Designing a minibinder against a Thermotogaceae glycosyltransferase

The target, a family 2 glycosyltransferase from Thermotogaceae, or possibly one domain of it: MALVSFVIPAYNTECHIGRPLRSLMQQTLRDFEIIIIDDGSSDKTKEKAERILMEEKFDNYTIISQMNSGVSSARNRGLKIAKGEYAAFLDADDYVRQDLVEKINKMVTKNTFDIILWKFGVVDPEGRYCNAPSRIFSYAMKESNKELIIQVMKF

The starting minibinder, 66 residues long: MKLELSDKEFKKLFENPDGLMEIIEKMKEKGLEIPPVVVIEDGAYNVIIFSIKALEKLLQFLRSSQ

The binder lays two strands along target residues D114 to F120, making backbone hydrogen bonds amid largely hydrophobic side chains. Its first helix meets target S72, R75, N76 and F89, and its second reaches target I136 and Y139.

Every structure and binding effect described here is computed rather than measured. Each mutant is built from and compared with the template, the best design so far. Substitutions are always in the binder, and target residues are marked as such.

Problem: Would E25T+I48V bind more weakly than the template, or more strongly?

Solution: Probably neither; the prediction is roughly equal, so the template stays. Position 25, in the second helix, only grazes target Y139 with either residue. In the second strand, valine keeps isoleucine's contact with target L117, suggesting that the extra carbon is dispensable.

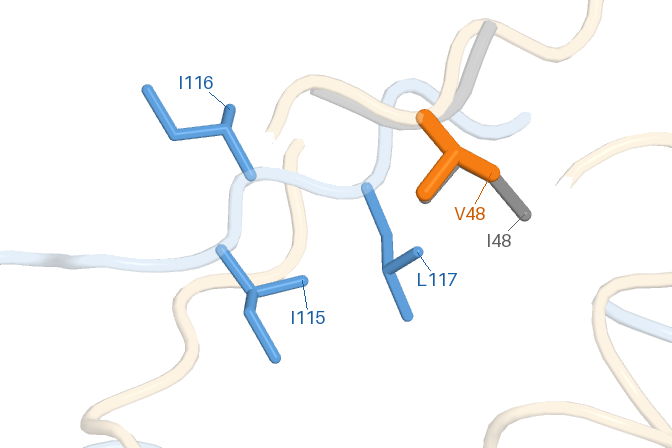
I48V beside target I115, I116 and L117, with the old side chain gray, the new one orange and target residues blue. Dashes in these pictures mark polar contacts in a single prediction; the text goes by what most predictions agree on, which may be fewer bonds.

Problem: Which direction does binding move with E15M+V39N?

Solution: Downward, in the prediction. In the first helix, M15 touches target R75 but cannot keep glutamate's salt bridge. In the first strand, N39 still meets target L117 but loses backbone hydrogen bonds to target Q151 and M153, while neighboring I40 loses its bond to target K119. Polar asparagine may unsettle this strand, though either substitution could be responsible.

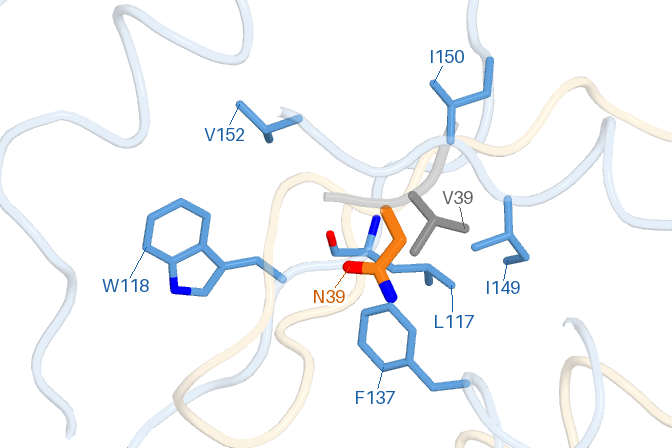
V39N among target L117, W118, F137 and V152.

Problem: Suppose we introduce M1F+Y45F. What happens to binding?

Solution: Predicted binding increases, and this mutant becomes the template. Position 1 has no lasting target contact either way. Loop residue Y45 only skims target W118 and K119, whereas F45 settles against target V96, R97 and W118. Removing the hydroxyl plausibly lets the ring sit closer, although M1F may contribute.

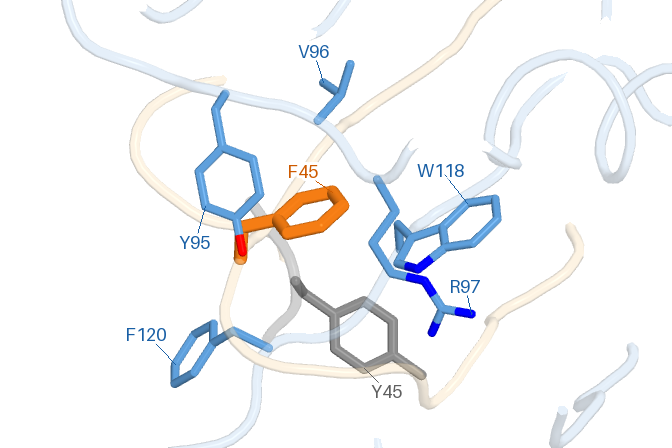
Y45F near target V96, R97 and W118, with the old binder laid onto the new pose.

Problem: Up, down or flat: how does I34S+N46D affect binding?

Solution: Far down, by prediction. Loop residue I34 rests against target I149 and I150, a hydrophobic contact that serine gives up. Where N46 touches target F120, D46 hydrogen-bonds to that residue's backbone and meets target K119. These gains apparently cannot offset the losses, which include F45's contact with target W118.

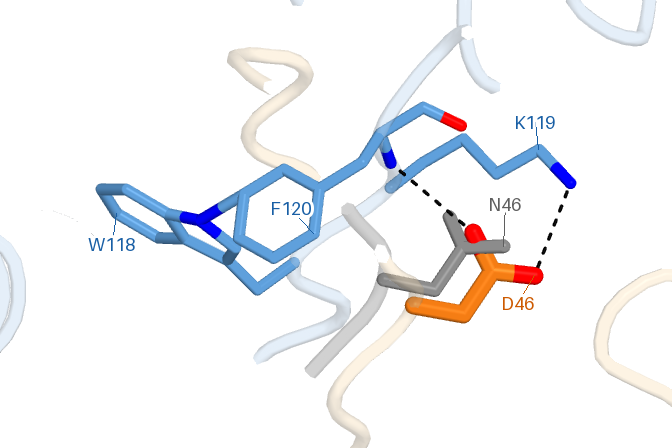
N46D beside target W118, K119 and F120.

Problem: Would L20F+V37I strengthen the binder's grip?

Solution: No, modelled binding stays roughly where it is, and neither substitution is kept. In the second helix, F20 adds target I115 to leucine's contact with target L117. In the first strand, I37 touches both, as valine does, but loses backbone bonds to target I149 and Q151. Gains and losses may cancel.

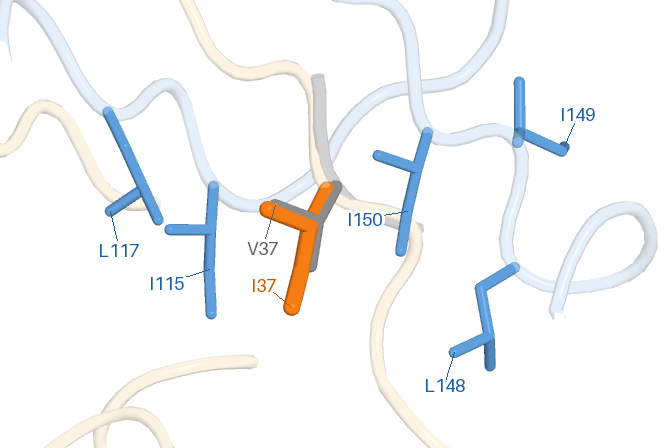
V37I among target I115, L117 and I149.

Problem: Would S6T+F50R be a weaker binder than the template, or a stronger one?

Solution: Much weaker, the prediction says. Loop position 6 hardly reaches target S72 either way. In the second strand, F50 nestles against target L79, A87 and F89. Arginine keeps the backbone bond to target A87 but trades that packing for target I115. A charge probably suits this hydrophobic patch poorly.

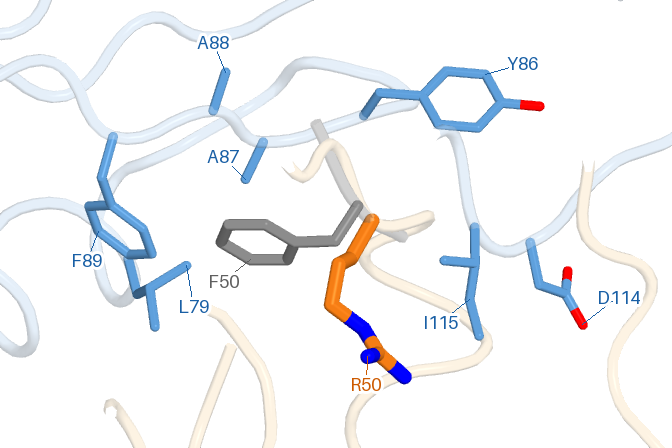
F50R with target L79, A87, F89 and I115.

Problem: Which way does P17K+V37A move binding?

Solution: Downward, as computed. In the second helix, P17 brushes target I136, while K17 leans on target F120. A37 loses valine's close fit against target I115 and L117, along with its backbone bonds, and the binder shifts. Alanine may be too small to anchor the strand, though losing proline could also matter.

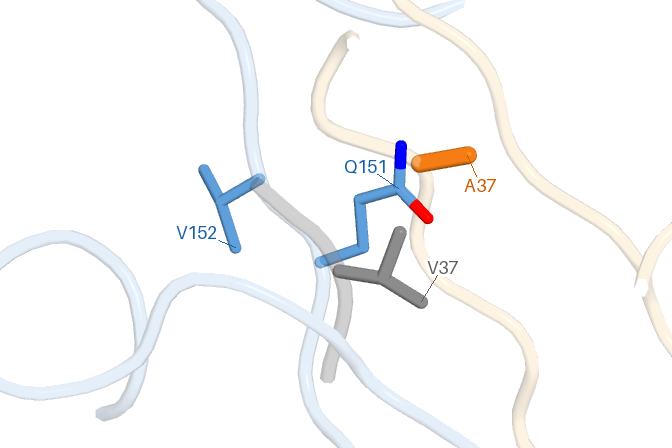
V37A near target Q151 and V152, with the old binder laid onto the new pose.

Problem: What happens to binding if we introduce I49L+A54L?

Solution: Predicted binding decreases sharply. In the second strand, L49 keeps isoleucine's contacts with target Y86, I104 and I116 and adds target V4 and A88. In the third helix, L54 meets target D114 and I115, as alanine does. However, F50 stops packing against target L79 and A87, so the altered shape or added bulk may dislodge it.

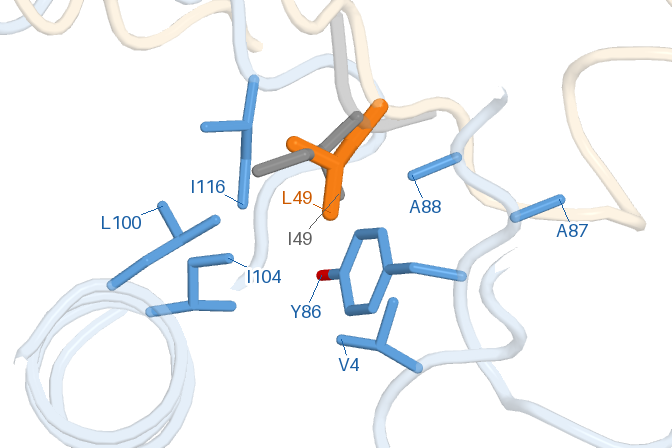
I49L among target V4, Y86, A88, I104 and I116.

Problem: Does F10Y+I48F send binding up or down, or leave it flat?

Solution: Flat, in the prediction, so the template stands. In the first helix, Y10 preserves phenylalanine's contacts with target S72, R75, N76 and F89 and adds hydrogen bonding to target N76. F48 touches target L117, like isoleucine. The new hydrogen bonding may only repay the cost of taking a hydroxyl out of water.

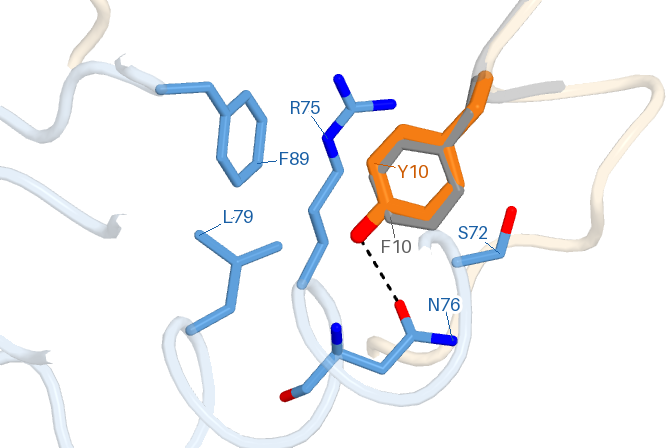
F10Y with target S72, R75, N76 and F89.

Problem: Would F10Y+I40G tighten the binder's hold?

Solution: No, it weakens the predicted hold. In the first strand, glycine surrenders isoleucine's packing against target M107, I116, W118 and F155, plus the backbone bond to target K119. The binder moves, and Y10 retains only target R75 and F89. Since F10Y is tolerated alongside I48F, I40G is the likelier cause.

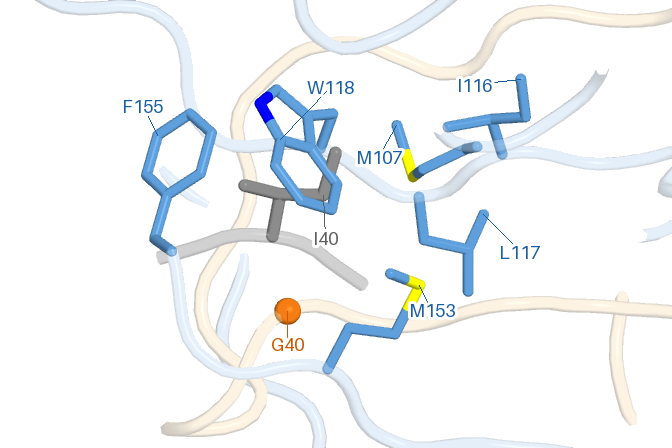
I40G among target M107, I116, W118 and F155.

Problem: Would F10Y+V38L bind less tightly than the template, or more?

Solution: Far less tightly, as modelled. In the first strand, L38 keeps valine's backbone bonds but exchanges target Q151 and M153 for target M107, which I40 stops touching. Y10 again lacks target S72 and N76. Leucine may crowd its neighbor, though the contacts do not clearly explain so large a drop.

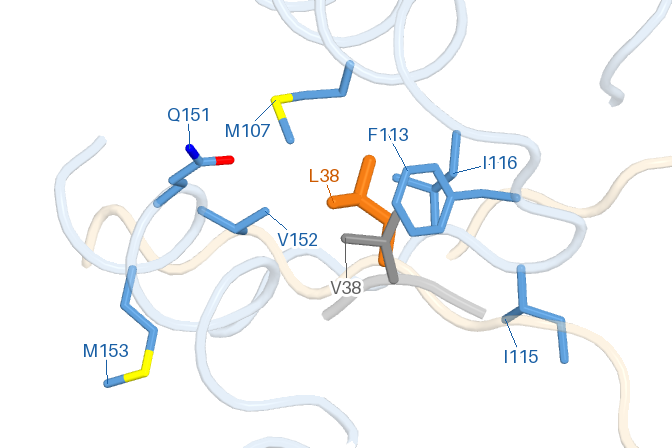
V38L with target M107, F113, I116, Q151 and M153.

Problem: In which direction does P36W+A44V take binding?

Solution: Downward, by prediction. W36 keeps proline's backbone bonds and spreads onto target N111 and S144 through E147. In another loop, V44 presses against target Y129, which alanine only skims. Yet F45 loses target W118 and I49 loses packing against target I116, suggesting that gains at the rim disturb the center.

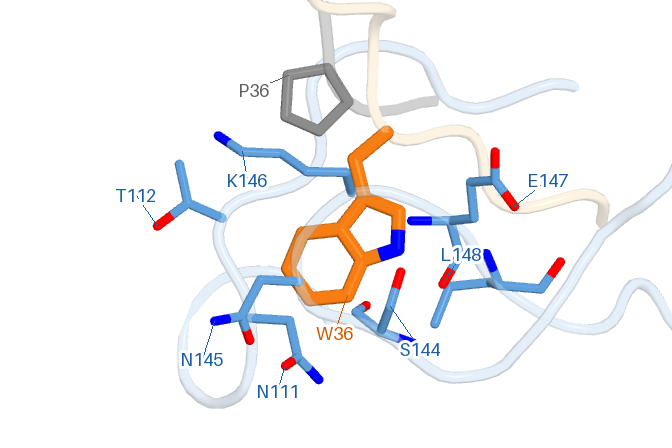
P36W beside target N111, S144, N145, K146 and E147.

Problem: Say we introduce V38I+A54T. What becomes of binding?

Solution: Computed binding decreases. I38, like leucine, gains target M107 and loses target Q151 and M153. T54 hydrogen-bonds to target D114 but lacks alanine's contact with target I115. F50 loses packing against target L79 and A87, as in the mutant containing A54L, hinting that position 54 has little spare room.

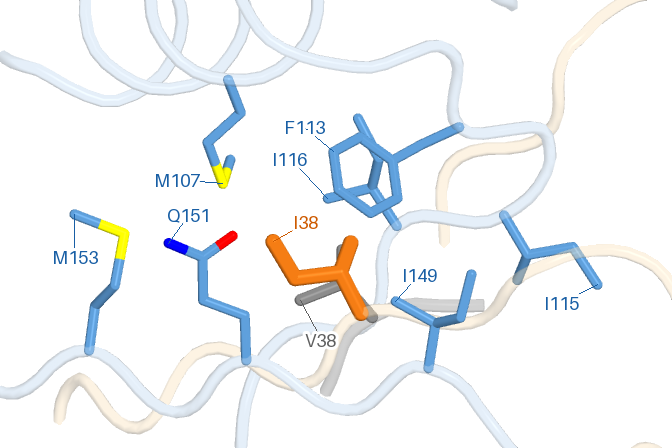
V38I among target M107, F113, I116, Q151 and M153.

Problem: Up, down or flat: where does I49W+S51E leave binding?

Solution: Down, in the prediction. W49 keeps isoleucine's partners and also reaches target V4, F6, A88 and L100. In the following loop, E51 replaces serine's side-chain hydrogen bond to target D114 with a negative charge beside that aspartate. Repulsion, crowding by tryptophan, or both could explain the decline.

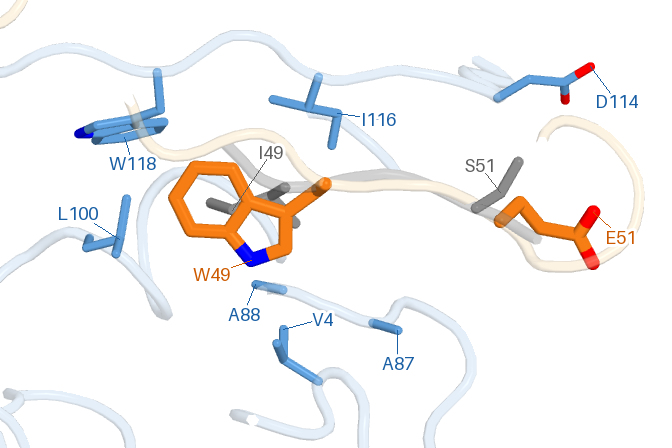
I49W+S51E with target V4, A88, L100, D114 and I116.

Problem: Would P35W+V38I strengthen the grip on the target?

Solution: No, predicted binding stays about level, and the template is unchanged. The binder does shift. Loop residue P35 rests against target I115, whereas W35 bonds to the backbone of target D114 and I115. I38 abandons valine's backbone bonds and partners for target L117, I136 and A140. This different arrangement says little about isoleucine in the original pocket.

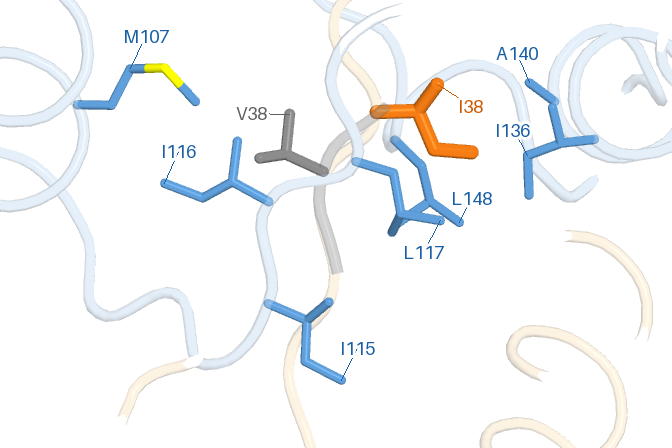
V38I near target L117, I136 and A140.

Problem: Would K28E+F45Y bind more weakly than the template, or more strongly?

Solution: More weakly, the prediction suggests. In the second helix, E28 swaps lysine's salt bridge with target E143 for a hydrogen bond to target Y139. Y45 touches target Y95 instead of target V96, R97 and W118. This fits a preference for phenylalanine, although the lost salt bridge may share the blame.

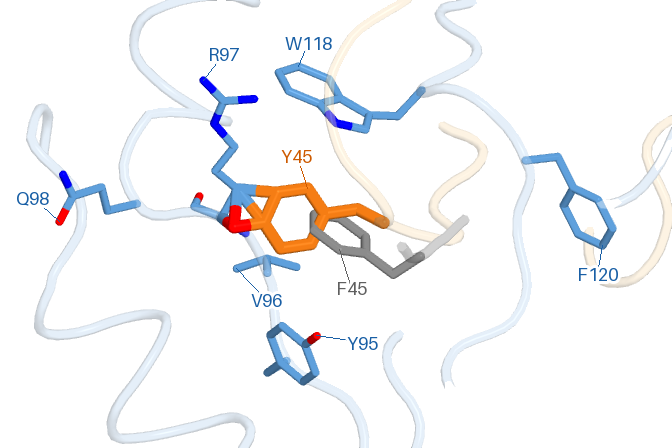
F45Y beside target Y95, V96, R97 and W118.

Problem: Which direction does binding move with I49V+S51K?

Solution: Upward, as computed, and this mutant becomes the template. V49 loses isoleucine's packing against target I116 but keeps the backbone bond to it and still touches target Y86 and I104. K51 replaces serine's side-chain hydrogen bond to target D114 with a salt bridge. Elsewhere, D18 pairs with target K119. Charge matching at position 51 fits both the lysine and glutamate results, though position 49 changes in each.

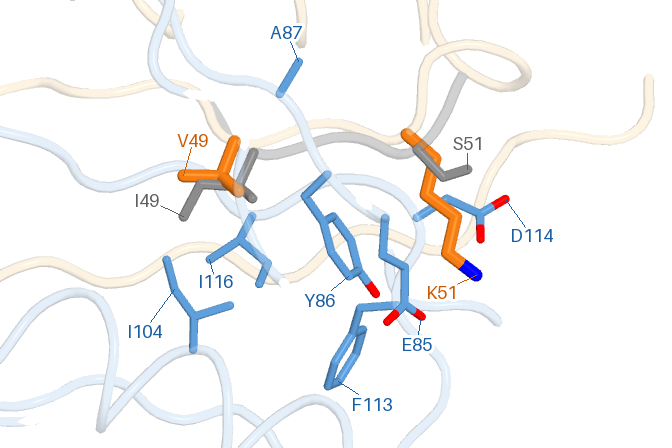
I49V+S51K with target Y86, I104, D114 and I116.

The best design carries M1F+Y45F+I49V+S51K and is predicted to bind far better than the start, with a confidently modelled interface.

Its sequence: FKLELSDKEFKKLFENPDGLMEIIEKMKEKGLEIPPVVVIEDGAFNVIVFKIKALEKLLQFLRSSQ

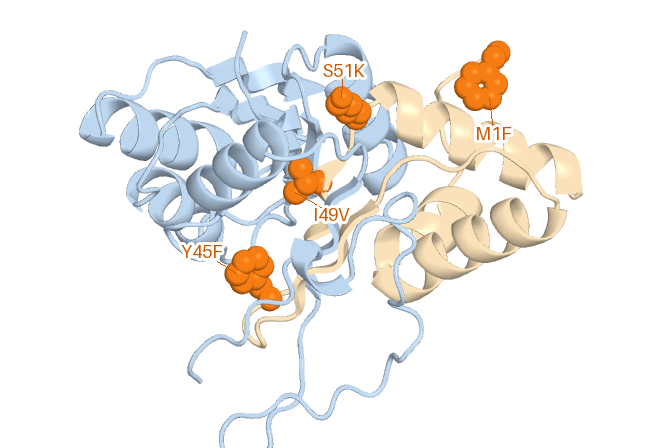
The final complex, target pale blue and binder pale orange, with the side chains of M1F+Y45F+I49V+S51K as orange spheres.

What does this target want from a binder? The predictions favor strands that hydrogen-bond to the backbone of target D114 to K119 and carry well-fitted hydrophobic side chains: valine or isoleucine at 37, valine at 38 and 39, isoleucine at 40, a compact branched residue at 49 and phenylalanine at 50. Around them, they favor phenylalanine at 45 against target R97 and W118, lysine at 51 opposite target D114, isoleucine at 34 and alanine at 54. An aromatic ring at 10 covers target R75 and F89, and position 48 appears to accept several hydrophobic sizes.

The predictions disfavor stripping side chains from 37 or 40, placing polar or charged residues at 34, 39 or 50, and setting an acid beside target D114. Extra bulk at 36, 38, 49 or 54 brings no predicted gain, even when it reaches more of the target. Because every mutant combines substitutions, each of these preferences remains an inference.